Interviewer: The target is a Fis family transcriptional regulator from Nitrobacteraceae, possibly one domain of it: MDMFAPSSDPSEVVTMLIGATVHEVERELMLQTLARCDGNRTHAARVLGVSVRTMRNKIRQYSADGADVPAHG

The starting design is a 72-residue minibinder: SLSRAERLLKRRVAALVRKIKKGKATESTFRVKGVVLGMQFGKESAREVVEELFKENGLGEYIPLFNKFLNQ

Co-folded model of the target and the binder:
């Protein structure tokens, strides 16, 4: 038992996602990270370890697919 | 505030509705959204909003699929 893991133990969360595509998991992670950064794409890119250009391209793709993309506030 | 969280949840579910209507939602989509929305907003709240918005948009048939992954 991991005494430092809250109810959202990463190993337990990953297990619940088995069966999902890497693309769909990536999309969710990127959008949720952007939301946590208040829509700041430069900050979110830094947190995710990707370039700002990569972040912008992914956001454009997700928006075309109907995603709720957090606005920079 | 509770109102801000509810607005955010509704926006997230509305985005899922749009993806379903475009024919781009897959089982993987429902798995990820079921897990994430349940964890982020609580299972009861996520279920209520999904049921409301899916019914309003003629997607009631997708409610069991969402709940399958919400409740895992």
């Amino acid at each position: 038992m991991d005494m430092f893991a809250p109810s959202s133990d990463p190993s337990e969360v990953v297990t619940m996602l088995i069966g999902a595509t890497v693309h769909e998991v990536e999309r969710e992670l990127m959008l949720q990270t952007l939301a946590r950064c208040d829509g700041n794409r430069t900050h979110a890119a830094r947190v995710l370890g990707v370039s700002v250009r990569t972040m912008r391209n992914k956001i454009r793709q997700y928006s075309a697919d109907g995603a709720d993309v957090p606005a920079h506030g | 505030s509770l109102s801000r969280a509810e607005r955010l949840l509704k926006r997230r579910v509305a985005a899922l509705v749009r993806k379903i209507k475009k024919g781009k939602a897959t089982e993987s989509t429902f798995r990820v959204k079921g897990v994430v929305l349940g964890m982020q907003f609580g299972k009861e709240s996520a279920r209520e909003v999904v049921e409301e918005l899916f019914k309003e948009n003629g997607l009631g048939e997708y409610i069991p699929l969402f709940n399958k992954f919400l409740n895992q």

Where do they meet?

Designer: The structures and binding outcomes here all come from a predictive model, and none is measured. The binder's first helix offers R11 and R12 to target D68, and K19 to target E24. Its second helix lies across the target's hydrophobic V13, M16 and L17, the loop from I18 to T21, and a polar helical face bearing E24, E28 and Q32.

Interviewer: The first candidate makes the binder changes V32->P and Q40->S. What happens?

Designer: It is less likely to bind, by the model. In the binder's second helix, V32 rests against target E24 and E28, while Q40 hydrogen-bonds to target Q32. The candidate has no reliable placement. Proline may disrupt the helix and serine may fall short of its partner, but their effects cannot be separated.

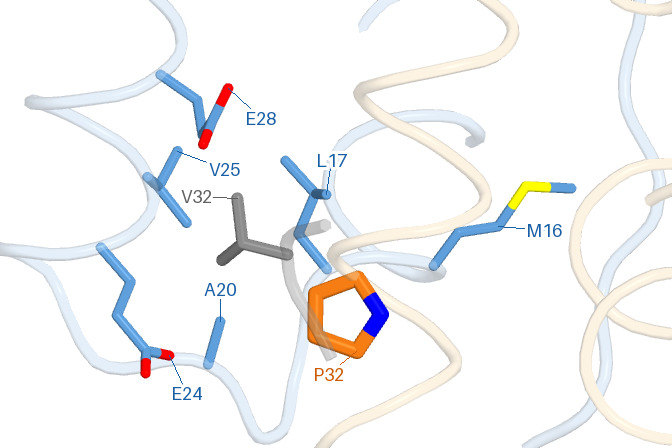
V32->P near target L17, E24 and E28, with the old side chain gray, the new one orange and target residues blue. Each close-up shows one of several predicted models, with close polar atoms joined by dashes; the text follows the consensus of the predictions, so the two can differ.

Interviewer: What about A15->K with K24->F?

Designer: That scores below the starting design, which remains the incumbent. Binder A15, in the first helix, only grazes target D68, and binder K24, in a loop, grazes target A64 and D65. The model cannot dock the candidate confidently, and such faint contacts do little to explain why.

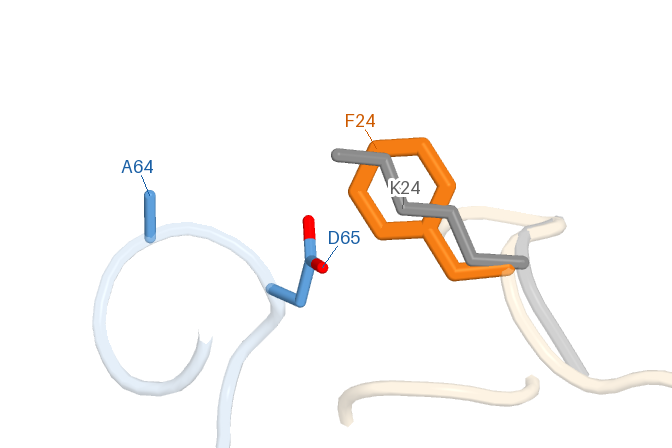
K24->F laid onto the earlier pose, beside target A64 and D65.

Interviewer: And R11->Y with S28->I?

Designer: The pair is predicted to weaken binding. Binder R11 forms a salt bridge with target D68, and binder S28 hydrogen-bonds to the backbone of target T21. No dependable pose emerges afterward. Tyrosine lacks the charge and isoleucine the hydroxyl, so either loss could matter.

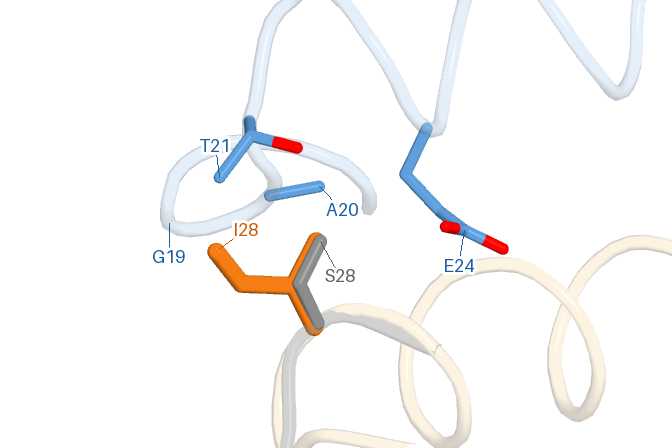
S28->I laid onto the earlier pose, near target A20, T21 and E24.

Interviewer: How does V36->I fare?

Designer: It is inferior by the score. V36, on the binder's second helix, sits against target E28, and with isoleucine the placement becomes uncertain. There may be too little room for even one extra carbon.

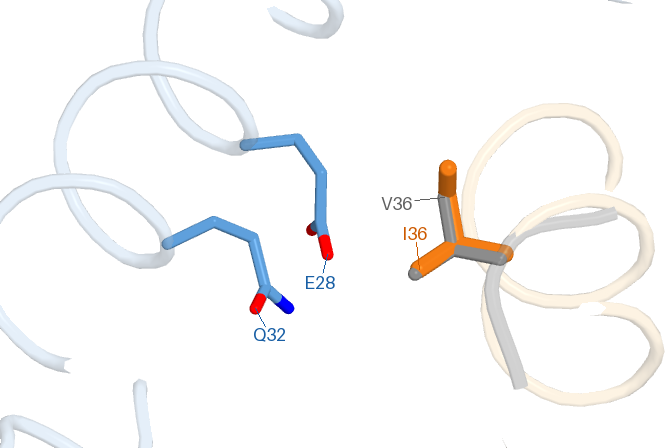
V36->I beside target E28 and Q32.

Interviewer: What does K19->R do?

Designer: It is predicted to strengthen binding greatly, and this candidate becomes the incumbent. Arginine keeps the salt bridge to target E24 and now also lies against target R27, despite their like charges. Flat guanidinium groups can stack, especially with an acid nearby, which may explain the gain. Binder R18 also gains contact with target G66, and binder K22 and K24 with target D65.

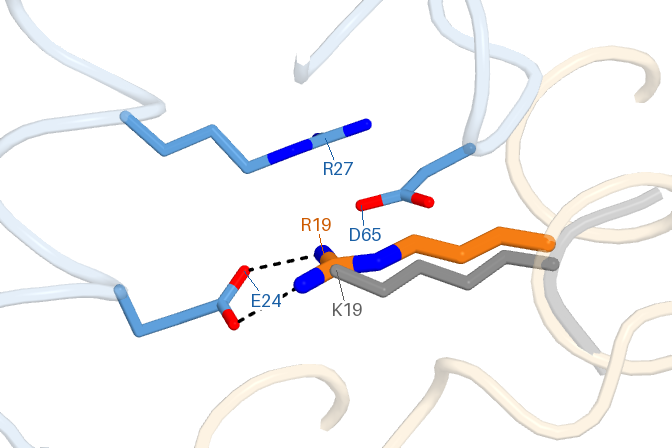
K19->R among target E24, R27 and D65.

Interviewer: With R19 carried forward, what about A15->Q and M39->S?

Designer: Together they score far below the incumbent. Binder Q15 adds a hydrogen bond to the backbone of target D68, though it lacks the contact alanine now has with target A67. On the second helix, serine gives up methionine's contact with target V13, and binder K22 leaves target D65. Uncovering hydrophobic V13 is a plausible cost, but it is not isolated.

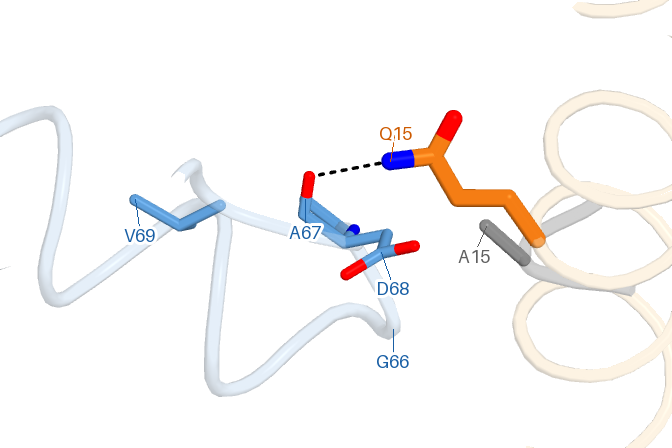
A15->Q near target A67 and D68.

Interviewer: Take R11->A with K22->I.

Designer: These are expected to reduce affinity. Alanine loses the salt bridge to target D68 and hardly reaches it. Isoleucine, farther along the first helix, keeps lysine's contact with target D65 but not G66. Binder A15 and R18 lose contacts with the same target loop, suggesting a generally looser hold there.

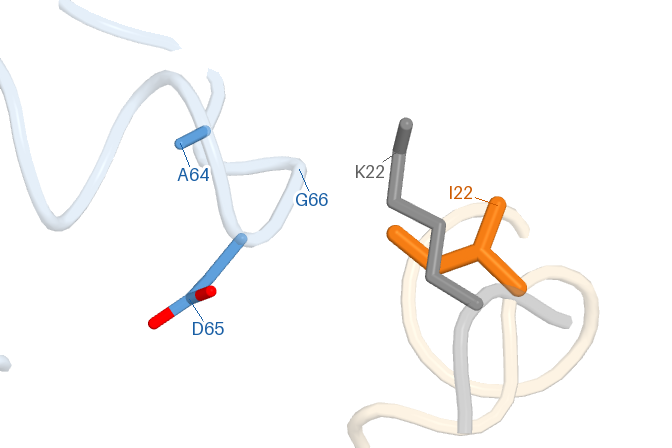
K22->I beside target A64, D65 and G66.

Interviewer: What follows from R19->K and Q72->V?

Designer: By the model, binding becomes far less likely. Binder R19 lies against target R27, and the binder's terminal Q72 hydrogen-bonds to the backbone of target M16. The candidate cannot be placed with confidence. Undoing the earlier arginine gain probably hurts, and valine's lack of a polar side chain may add to it.

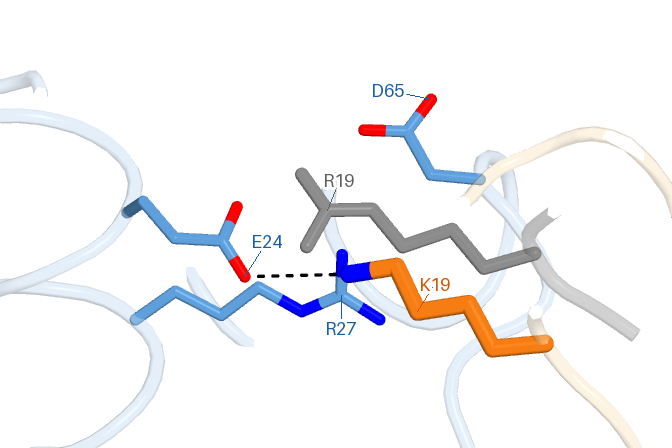
R19->K among target E24, R27 and D65.

Interviewer: And E61->K?

Designer: It scores about level with the incumbent and is not kept. This position in the binder's fourth helix makes no lasting target contact with either side chain, which probably explains why its charge matters little.

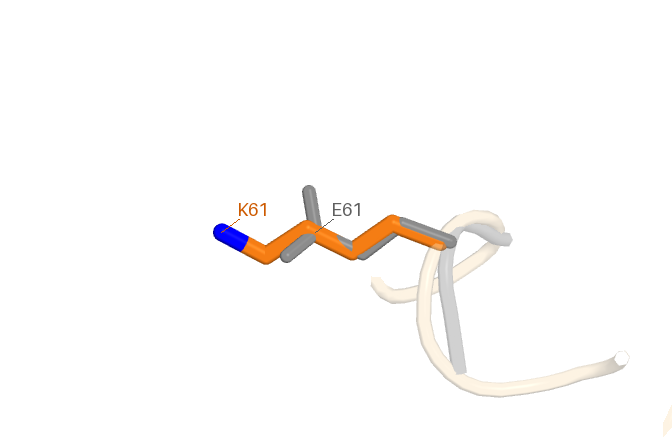
E61->K, with no target residue close enough to draw.

Interviewer: How about R11->I alone?

Designer: It is far inferior by the score. Isoleucine still touches target D68 but cannot form the salt bridge, while binder A15 and R18 lose packing against target A67 and G66, respectively. Tyrosine, alanine and isoleucine all remove the positive charge here, so charge pairing seems to matter beyond simple contact.

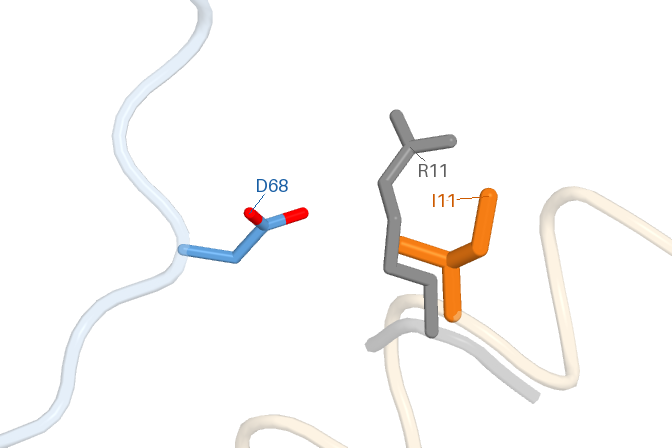
R11->I beside target D68.

Interviewer: What of S28->A with V32->L?

Designer: A large drop in affinity is expected. Binder S28 nestles against target A20 and E24 while bonding to the T21 backbone, and binder V32 lies a helical turn away, against target E24 and E28. The model finds no convincing arrangement for the candidate. The missing hydroxyl, the bulkier leucine or both could be responsible.

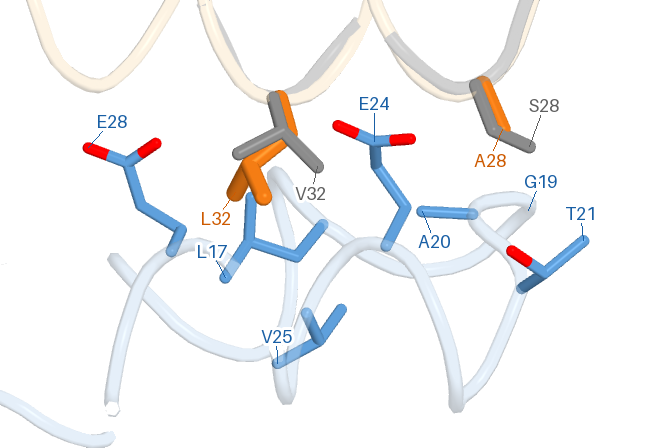
V32->L and S28->A laid onto the earlier pose, near target A20, T21, E24 and E28.

Interviewer: What happens with L2->E and M39->L?

Designer: This candidate scores above the incumbent and replaces it, so both changes carry forward with R19. Binder L39 touches target V13 as methionine does, and loop position 2 has no stable target contact before or after. Leucine may offer a less flexible hydrophobic surface, and glutamate may suit an exposed spot, but the contacts do not explain the gain.

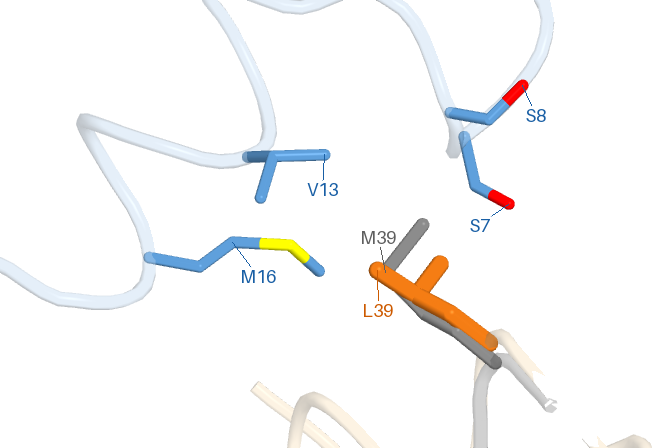
M39->L near target S8, V13 and M16.

Interviewer: And V36->K with L39->N?

Designer: They are predicted to weaken binding sharply. Binder V36 and L39 cover target E28 and V13, respectively, and their replacements leave no trustworthy pose. Lysine could in principle pair with the glutamate, but may be too large where isoleucine also fares poorly. Polar asparagine seems a poor partner for valine.

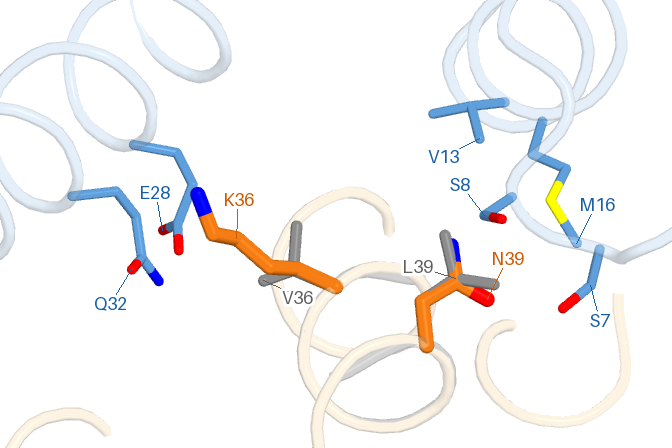
V36->K and L39->N laid onto the earlier pose, near target V13, M16, E28 and Q32.

Interviewer: How do R18->K and S28->T fare?

Designer: They score far below the incumbent. On the first helix, lysine still touches target G66 but loses arginine's hydrogen bond to its backbone. Threonine keeps serine's contacts and adds packing against target T21. The lost bond is the visible cost, although threonine's branched side chain could also sit less well in the helix.

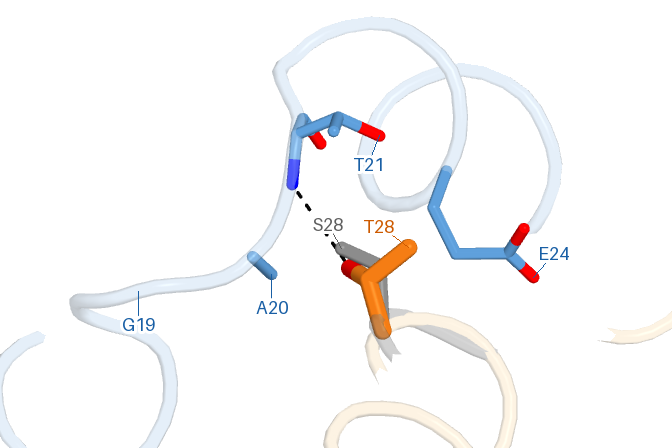
S28->T beside target A20, T21 and E24.

Interviewer: What about R19->E with V35->L?

Designer: The model makes that candidate much less likely to bind. Glutamate pairs with target R27, replacing arginine's bridge to target E24. On the second helix, leucine keeps valine's contact with target M16 but loses L17. New contacts appear elsewhere, yet binder S28 loses packing against target A20, and binder R31 against target L17 and I18. The interface seems to shift at the expense of its hydrophobic fit.

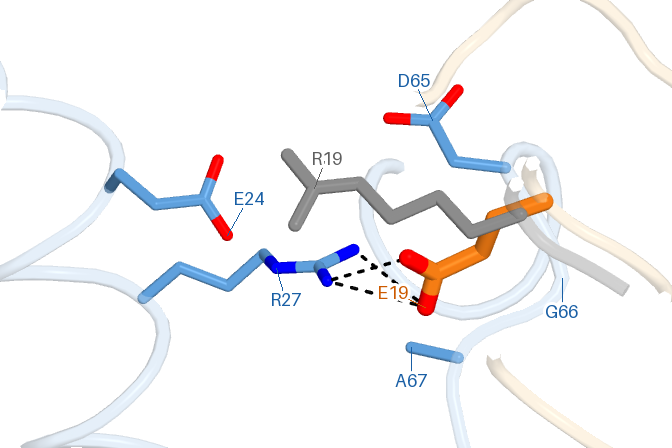
R19->E among target E24, R27 and G66.

Interviewer: And K22->N with R31->T?

Designer: That pair is expected to reduce affinity greatly. Binder R31 stretches from the second helix along target L17 through A20, hydrogen-bonding to the I18 backbone, whereas threonine reaches only A20. Asparagine merely brushes target D65 and G66, where lysine rests firmly. Binder R12 gains a hydrogen bond to target Q32, but binder A15 and R18 lose packing. Both replacements may simply be too short.

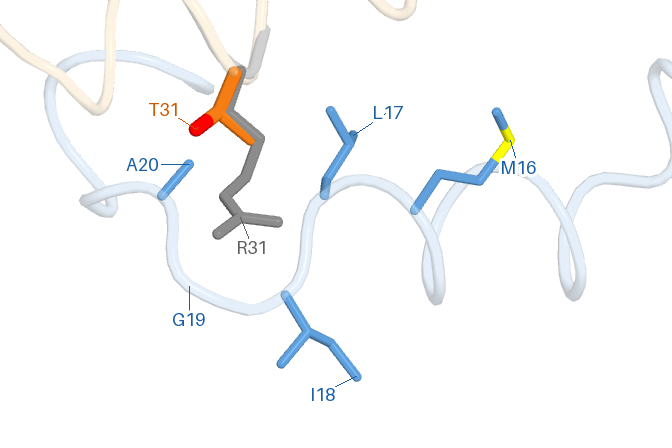
R31->T beside target L17, I18, G19 and A20.

Interviewer: Which design is best overall?

Designer: The one carrying L2->E, K19->R and M39->L, which scores far above the start and has a confidently predicted interface: SESRAERLLKRRVAALVRRIKKGKATESTFRVKGVVLGLQFGKESAREVVEELFKENGLGEYIPLFNKFLNQ

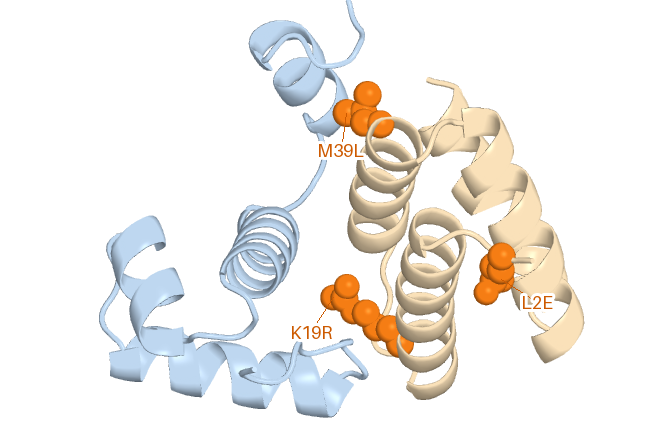
The whole final complex, with the target pale blue, the binder pale orange and side chains that differ from the start as orange spheres.

Interviewer: So what does this target want from a binder?

Designer: The predictions favor long, positive side chains on the first helix. The clearest cases are binder R19, against target E24 and R27, and binder R11, paired with target D68. Paired changes also suggest keeping binder R18 and K22 near target D65 and G66.

On the second helix, where the evidence comes mostly from pairs, they favor binder S28 and R31 for hydrogen bonds to the target loop's backbone, compact valines at 32, 35 and 36, and a hydrophobic residue such as leucine at 39 against target V13. They argue against removing the first helix's positive charges, shortening R31, putting proline in the second helix, enlarging those valines or making position 39 polar.